# Substitutions in a nanobody directed at a Chryseobacterium DUF3887 protein

The target was a DUF3887 domain-containing protein from Chryseobacterium, possibly a single domain of it. Its site combined a methionine-rich surface, formed by helices and strands, with polar and acidic residues in nearby loops. All structures and binding outcomes described here were computed, not measured.

Target sequence: MKKFLLFFSLFFSAVVFAQSPEQKQILKETQSFMTFLEQKNYDKILEMSHPALTEKFEKQMMIDGFKMIFEGNDQFSMKLNPIADSAYKVSDVYKDGTSQYAFVSFPMNMEMTFKNQKFDADTKKMMVNMMEVQGMKAKFVNDSTLNISKLALTVALKDQSTNNQWKYINHDENNPFYTTIVPVEIIKSAKSYYSDLLLKQKENAN

Starting nanobody (VHH): QVQLQESGGGLVQAGGSLRLSCAASGSLFFIFWMGWYRQAPGKQREFVAISMNNANFYAGSVKGRFTISRDNAKNTVYLQMNSLEPEDTAVYYCNVGELLRSYWGQGTQVTVSA

Computed backbone of the complex, before any changes:
Amino acid sequence: MKKFLLFFSLFFSAVVFAQSPEQKQILKETQSFMTFLEQKNYDKILEMSHPALTEKFEKQMMIDGFKMIFEGNDQFSMKLNPIADSAYKVSDVYKDGTSQYAFVSFPMNMEMTFKNQKFDADTKKMMVNMMEVQGMKAKFVNDSTLNISKLALTVALKDQSTNNQWKYINHDENNPFYTTIVPVEIIKSAKSYYSDLLLKQKENAN
Amino acid sequence: QVQLQESGGGLVQAGGSLRLSCAASGSLFFIFWMGWYRQAPGKQREFVAISMNNANFYAGSVKGRFTISRDNAKNTVYLQMNSLEPEDTAVYYCNVGELLRSYWGQGTQVTVSA
């Protein structure tokens, strides 16, 4: 068994492509989001984010939104589970005129705990179905806590609108905090890249 | 399925007022925000007003003239637009946000004549 496995492994060569310094920077900066979130440092999260978020929307509005999504409110609590650094994947760096952009994917897993509420079996089934129709995986881990997961995609953008620095914004085609800021051609590219990632996930799972 | 029904658009003279409404129906999980955006021909869709976490926020260009309000029992958001100007001419879209997703209405035309 061991001799056969060692002999078999000698016939496989892996082609390893080195990541560029820009890809390494983009990965490192995207991974720092979890550090800032653990510290509840929403000012740092905004600083790494596309500056139009606070130019087109009030800063306090964005902070309140982040708190609601990542901590919850008086009706529910939210927890983003840790993401292993090795689970982040970066695309090639693309150019479109004077803009440079790339995509970072990572598995996002959140738990939503409803305060002072317990759901019966029929209600839990309805809530899971609503999330799954939206392209997310969901299950209740008890009568009050919903686990939600999806493959997330972040757009890294560097151009005049970002003061020629890499800035980040989550790809969500229906989210106005994204679709009113990012150029339509980059959104189209992100959509195509995301679709290819989902296809590759299905192929690898089979 | 979530459905958004906007109403209240139309033609008005400069200095006039309109009130938009948007009713959300269907299988909504939790509403995190309700808001209004607008798009003039050849321009990018832009933020107008949002109601989120019991607070209201406005774009600078409409602050003091427009007022957003909600009726949570009816899942309905309103936009009272006063002192309208020709630059306010646009299709106005309702947006309703859930946890990881938002929904858009089909839009209602507002036209402000000089």

Residues are numbered sequentially along each chain, not by an antibody scheme. Each design was built from and compared with the baseline, the best design up to that point. Substitutions were all in the nanobody, and target residues are marked as such.

## Aspartate in place of Tyr58, asparagine in place of Leu99

This design was far less likely to bind, by the model, and was discarded. Tyr58 in CDR2 had grazed target Glu58, while Leu99 in CDR3 had rested on target Met78. No reliable pose emerged, so charge repulsion and lost hydrophobic packing both remained possible causes.

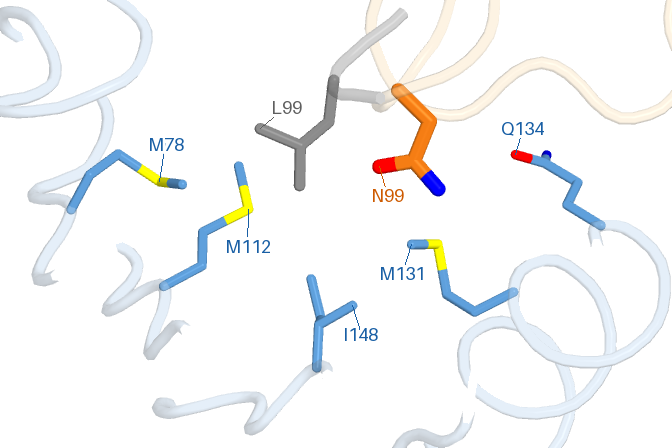
Asparagine in place of Leu99, overlaid on the earlier pose near target Met78 and Met112, with the old side chain gray, the new one orange and target residues blue. Each close-up shows one of several predicted models, with close polar atoms joined by dashes; the discussion ignores those that don't recur across predictions.

## Aspartate in place of Ser102

Predicted affinity was lower, and the baseline stood. Ser102 in CDR3 had hydrogen-bonded to the backbone of target Asn174. The design could not be placed with confidence, but a carboxylate cannot donate a hydrogen bond as a hydroxyl can, which may explain the loss.

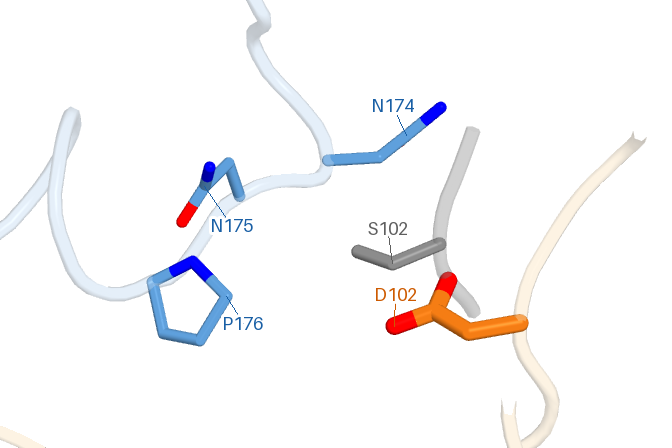
Aspartate in place of Ser102, with target Asn174, Asn175 and Pro176.

## Proline in place of Ser27

The substitution was predicted to be beneficial and entered the baseline. Both residues lay against target Met130. Proline may have offered the methionine a more apolar surface or stiffened CDR1.

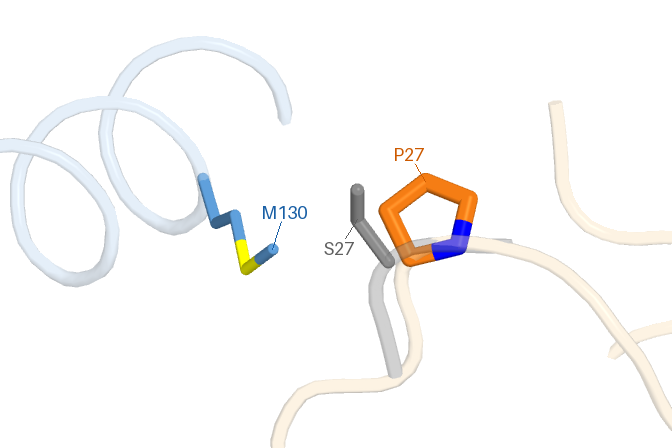
Proline in place of Ser27, with target Met130.

## Isoleucine in place of Phe29, aspartate in place of Asn95

The pair was predicted to diminish binding and was dropped. In CDR1, isoleucine kept phenylalanine's contacts with target Phe114, Met130 and Met131 but lost target Met127. In CDR3, Asp95 still met target Pro176, and Arg101 gained a hydrogen bond to target Gln134. Reduced packing or a charge beside the proline could have been responsible.

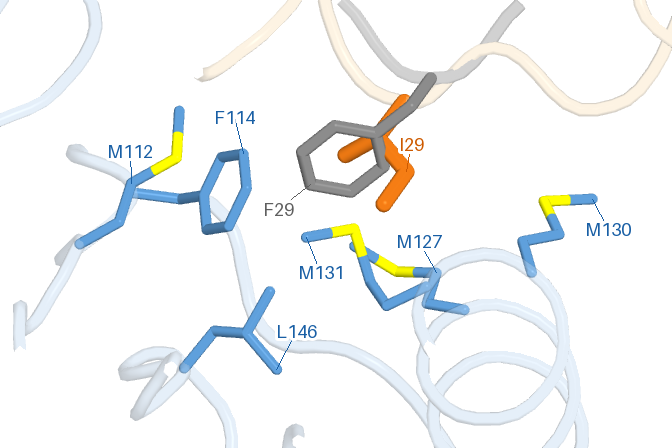
Isoleucine in place of Phe29, with target Phe114, Met127, Met130 and Met131.

## Leucine in place of Phe32, tyrosine in place of Phe57

This design was superior by the score and became the baseline. Leu32 in CDR1 preserved packing against target Met68 and Phe76. Tyr57 in CDR2 stayed on target Met61, gave up target Glu58 and Gln60, and formed a hydrogen bond with target Asp64. The added hydroxyl plausibly suited this acidic neighbor, although neither substitution was tested alone.

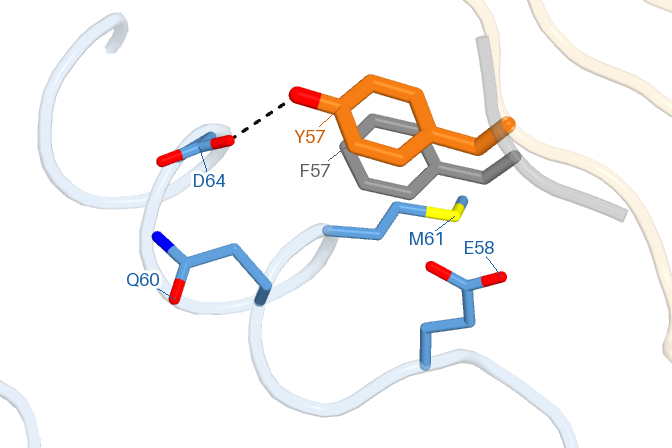
Tyrosine in place of Phe57, with target Glu58, Gln60, Met61 and Asp64.

## Asparagine in place of Phe30, tyrosine in place of Leu99

Together these were predicted to be deleterious, and neither was kept. Phe30 in CDR1 had engaged target Gln75, Phe76, Met112 and Phe114, whereas asparagine made only glancing contacts. Tyr99 retained target Ile69 and Met78, added target Met110 and Met112, and hydrogen-bonded to the backbone of target Ile69. Losing the ring at position 30 may have outweighed those gains.

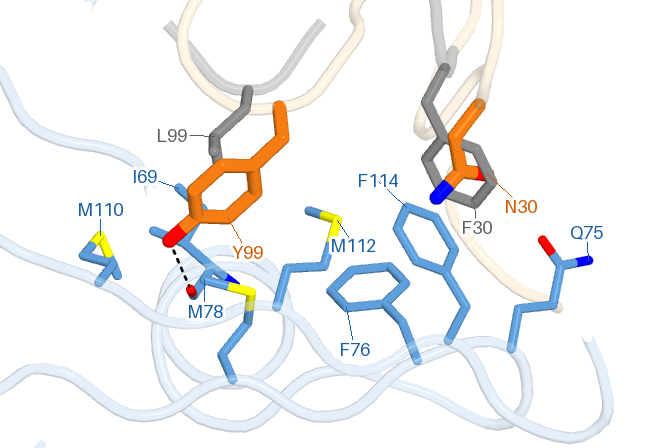
Asparagine in place of Phe30 and tyrosine in place of Leu99, with target Ile69, Phe76, Met78, Met112 and Phe114.

## Glycine in place of Asn95

The substitution was predicted to be neutral, leaving the baseline unchanged. Glycine lost asparagine's contact with target Pro176, while Phe29 and Tyr37 each traded one target partner for another. The asparagine side chain apparently contributed little.

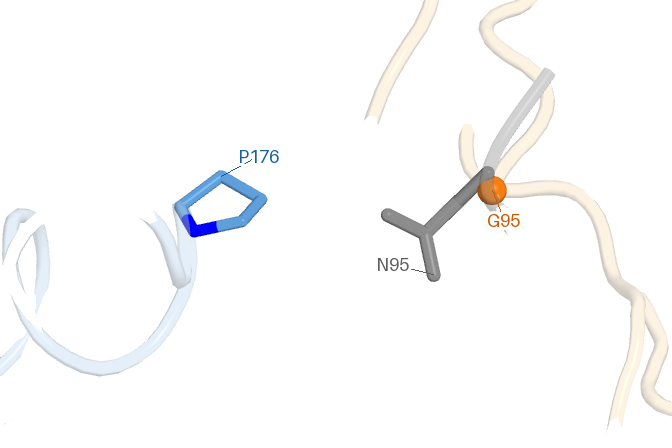
Glycine in place of Asn95, with target Pro176.

## Aspartate in place of Leu28

Predicted affinity was higher, and Asp28 was carried forward. Leucine had only brushed target Met130, and aspartate had no persistent partner. Neighboring Phe29, however, left target Phe114 and Met131 and gained target Phe119, Thr123 and Met126. The benefit was probably indirect, with a polar residue at an exposed position letting CDR1 settle differently.

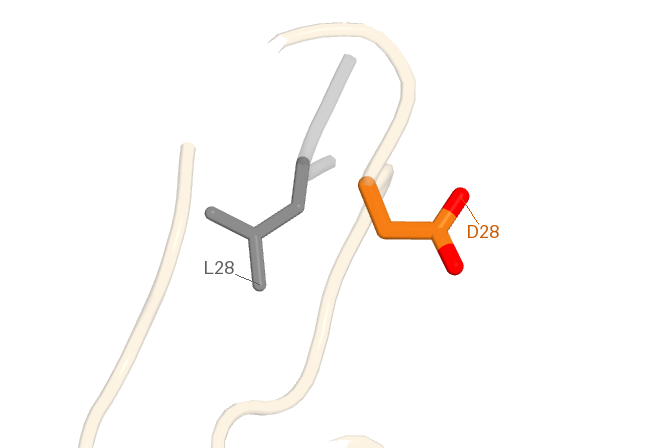
Aspartate in place of Leu28, with the old nanobody overlaid on the new pose and no target residue near enough to draw.

## Glutamate in place of Asn53, valine in place of Leu99

The combination was predicted to boost binding and became the baseline. Leu99 had contacted only target Met78, while valine also reached target Phe76 and Met112. In CDR2, Glu53 exchanged a hydrogen bond with target Asn73 for one with the backbone of target Asp74, despite lying near that residue's like charge. Trp33 moved from target Phe177 to target Gly65 and Ile69. Broader hydrophobic packing may have helped, but the two contributions were not separated.

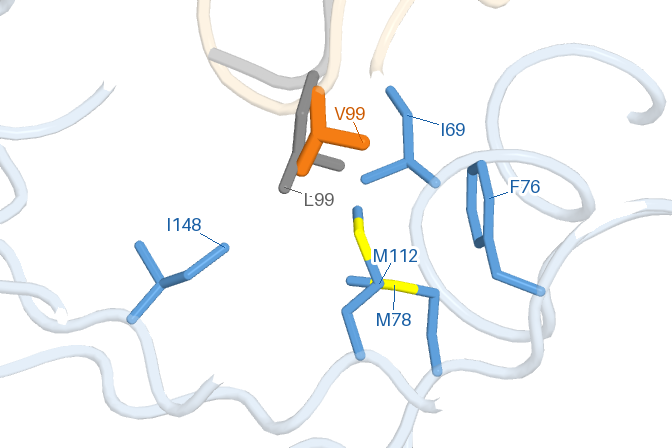
Valine in place of Leu99, with target Phe76, Met78 and Met112.

## Glutamate in place of Gly97, glycine in place of Arg101

This design was inferior by the score and was set aside. Both positions lay in CDR3. Neither residue at 97 held a lasting contact, and Gly101 lost most of arginine's contact with target Gln134. The pose shifted, and Phe30 left target Met112, Met127 and Met130, suggesting that altering CDR3 had disturbed CDR1 packing.

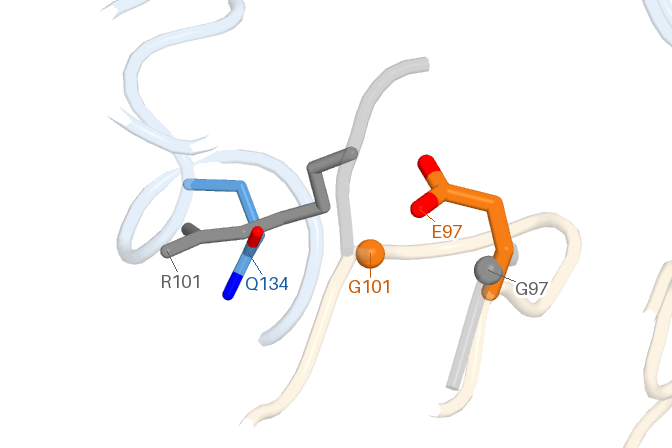
Glutamate in place of Gly97 and glycine in place of Arg101 near target Gln134, with the old nanobody overlaid on the new pose.

## Isoleucine in place of Phe30, threonine in place of Val99

Predicted affinity was much lower, so the baseline was retained. Phe30 had sat among target Met112, Phe114, Met127, Met130, Met131 and Leu146; isoleucine touched only target Gln75, Phe76 and Phe114. Threonine kept all of valine's partners, making position 30 the likelier cause.

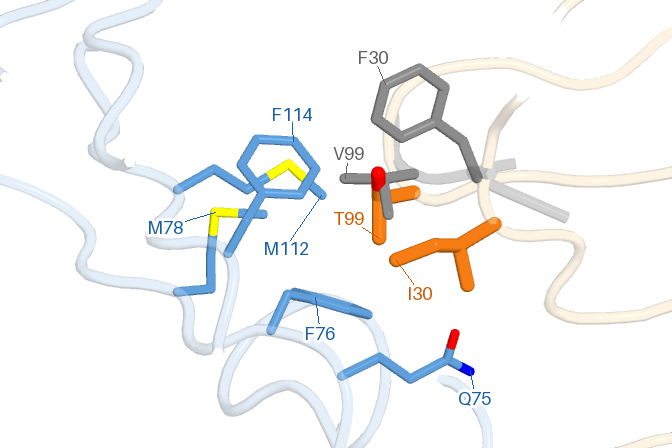
Isoleucine in place of Phe30 and threonine in place of Val99 near target Phe76, Met78 and Phe114, with the old nanobody overlaid on the new pose.

## Isoleucine in place of Phe30, aspartate in place of Ser102

By the model, this design was much less likely to bind, and it was rejected. Ile30 again lost the methionine cluster, and Asp102 lacked serine's hydrogen bond to target Asn174. Both losses may have contributed.

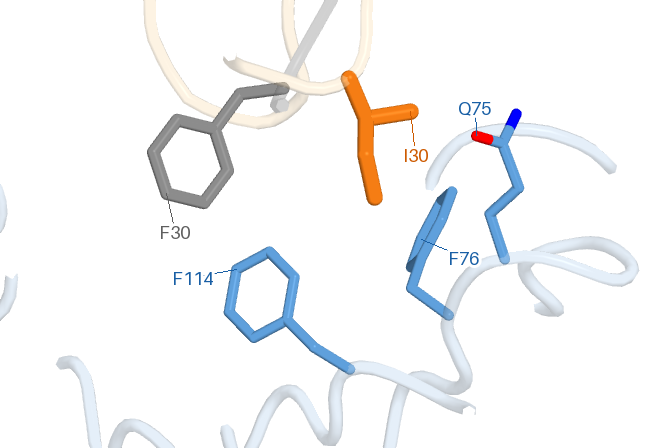
Isoleucine in place of Phe30 near target Gln75, Phe76 and Phe114, with the old nanobody overlaid on the new pose.

## Arginine in place of Leu32, methionine in place of Tyr57

These substitutions were predicted to be strongly deleterious and were not adopted. Leu32 had nestled against target Met68, Ile69 and Phe76, an unpromising setting for a charge, and methionine lacked the hydroxyl with which Tyr57 had bonded to target Asp64. Without a trustworthy pose, both explanations remained tentative.

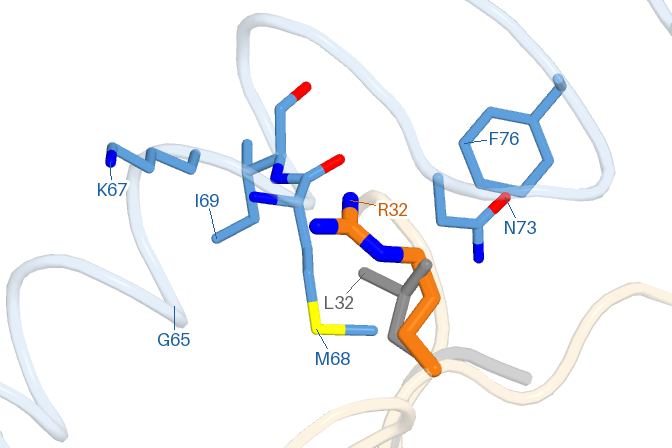
Arginine in place of Leu32, overlaid on the earlier pose near target Met68, Ile69 and Phe76.

## Isoleucine in place of Phe30

This single substitution was predicted to diminish binding sharply, and phenylalanine stayed. Isoleucine again lay on target Gln75, Phe76 and Phe114, away from the methionines, while Phe29 lost target Phe119 and Met126. This substitution alone was thus enough for a large predicted loss, probably because a short, branched side chain could not fill the ring's space.

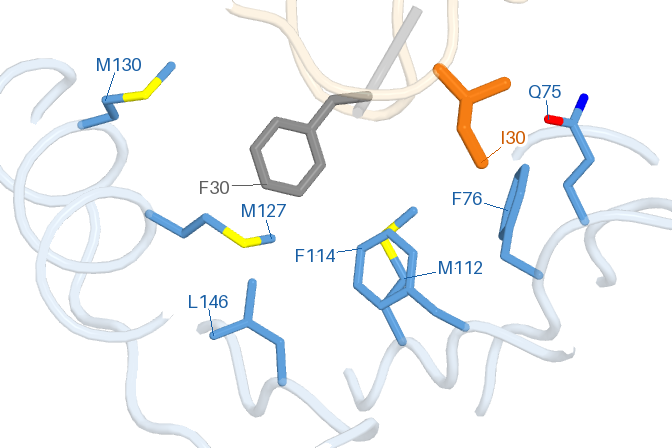
Isoleucine in place of Phe30, with target Gln75, Phe76, Met112, Phe114, Met127 and Met130.

## Isoleucine in place of Phe30, glycine in place of Arg101

The design was far inferior by the score and was discarded. Ile30 showed the same reduced packing, and Gly101 scarcely reached target Gln134. A new hydrogen bond from framework Gln44 to the backbone of target Thr179 did not compensate.

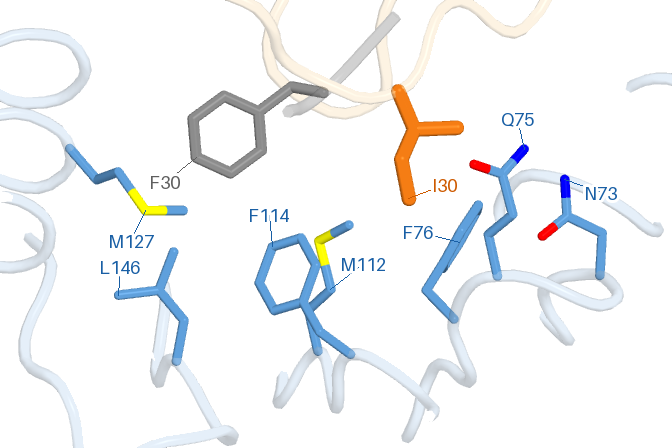
Isoleucine in place of Phe30, with target Gln75, Phe76, Met112, Phe114 and Met127.

## Isoleucine in place of Pro27, tryptophan in place of Phe29

Predicted affinity was far lower, and the baseline held. Ile27 lost proline's contacts with target Met126 and Met130. Trp29 abandoned target Phe119, Thr123 and Met126 for target Met112, Met131 and Leu146, which had been partners of Phe30. The larger ring may have competed with its neighbor, although the effects were not isolated.

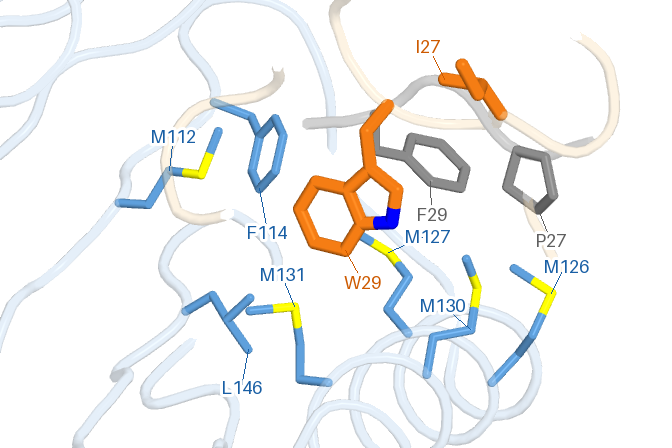
Isoleucine in place of Pro27 and tryptophan in place of Phe29, with target Met112, Met126, Met130, Met131 and Leu146.

## The final design and the target's preferences

The best design carried Pro27, Asp28, Leu32, Glu53, Tyr57 and Val99. It was far more likely to bind than the starting nanobody, by the model, and its interface was predicted with confidence.

Final sequence: QVQLQESGGGLVQAGGSLRLSCAASGPDFFILWMGWYRQAPGKQREFVAISMENANYYAGSVKGRFTISRDNAKNTVYLQMNSLEPEDTAVYYCNVGEVLRSYWGQGTQVTVSA

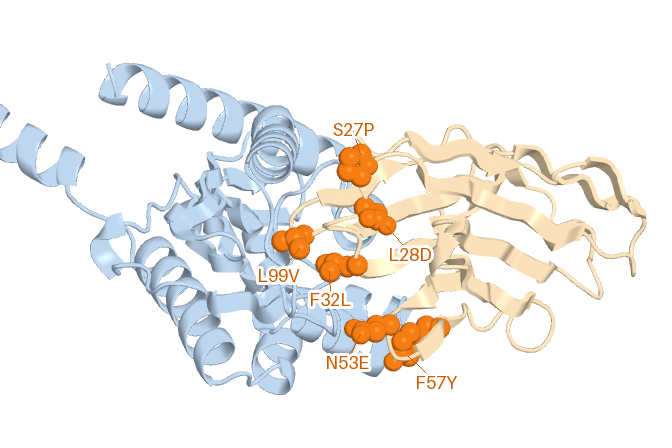
The final complex, with the target pale blue, the nanobody pale orange and side chains differing from the start as orange spheres.

The predictions favored hydrophobic side chains shaped to the target's methionine-rich surface. Phe30 had the clearest support, flanked by Phe29, Pro27 and an acidic residue at exposed position 28. Leu32, Trp33 and Val99 covered the patch around target Met68, Ile69, Phe76 and Met78. At the margins, the preferred designs had Tyr57 bonded to target Asp64, Glu53 and Ser102 bonded to target backbone, and Arg101 against target Gln134. Position 95 tolerated loss of its side chain.

The predictions argued most directly against isoleucine at 30 and aspartate at 102. On weaker evidence from paired substitutions, they also disfavored replacing Phe29 with isoleucine or tryptophan, removing the Arg101 side chain, and putting polar or charged residues at 30, 32 or 99.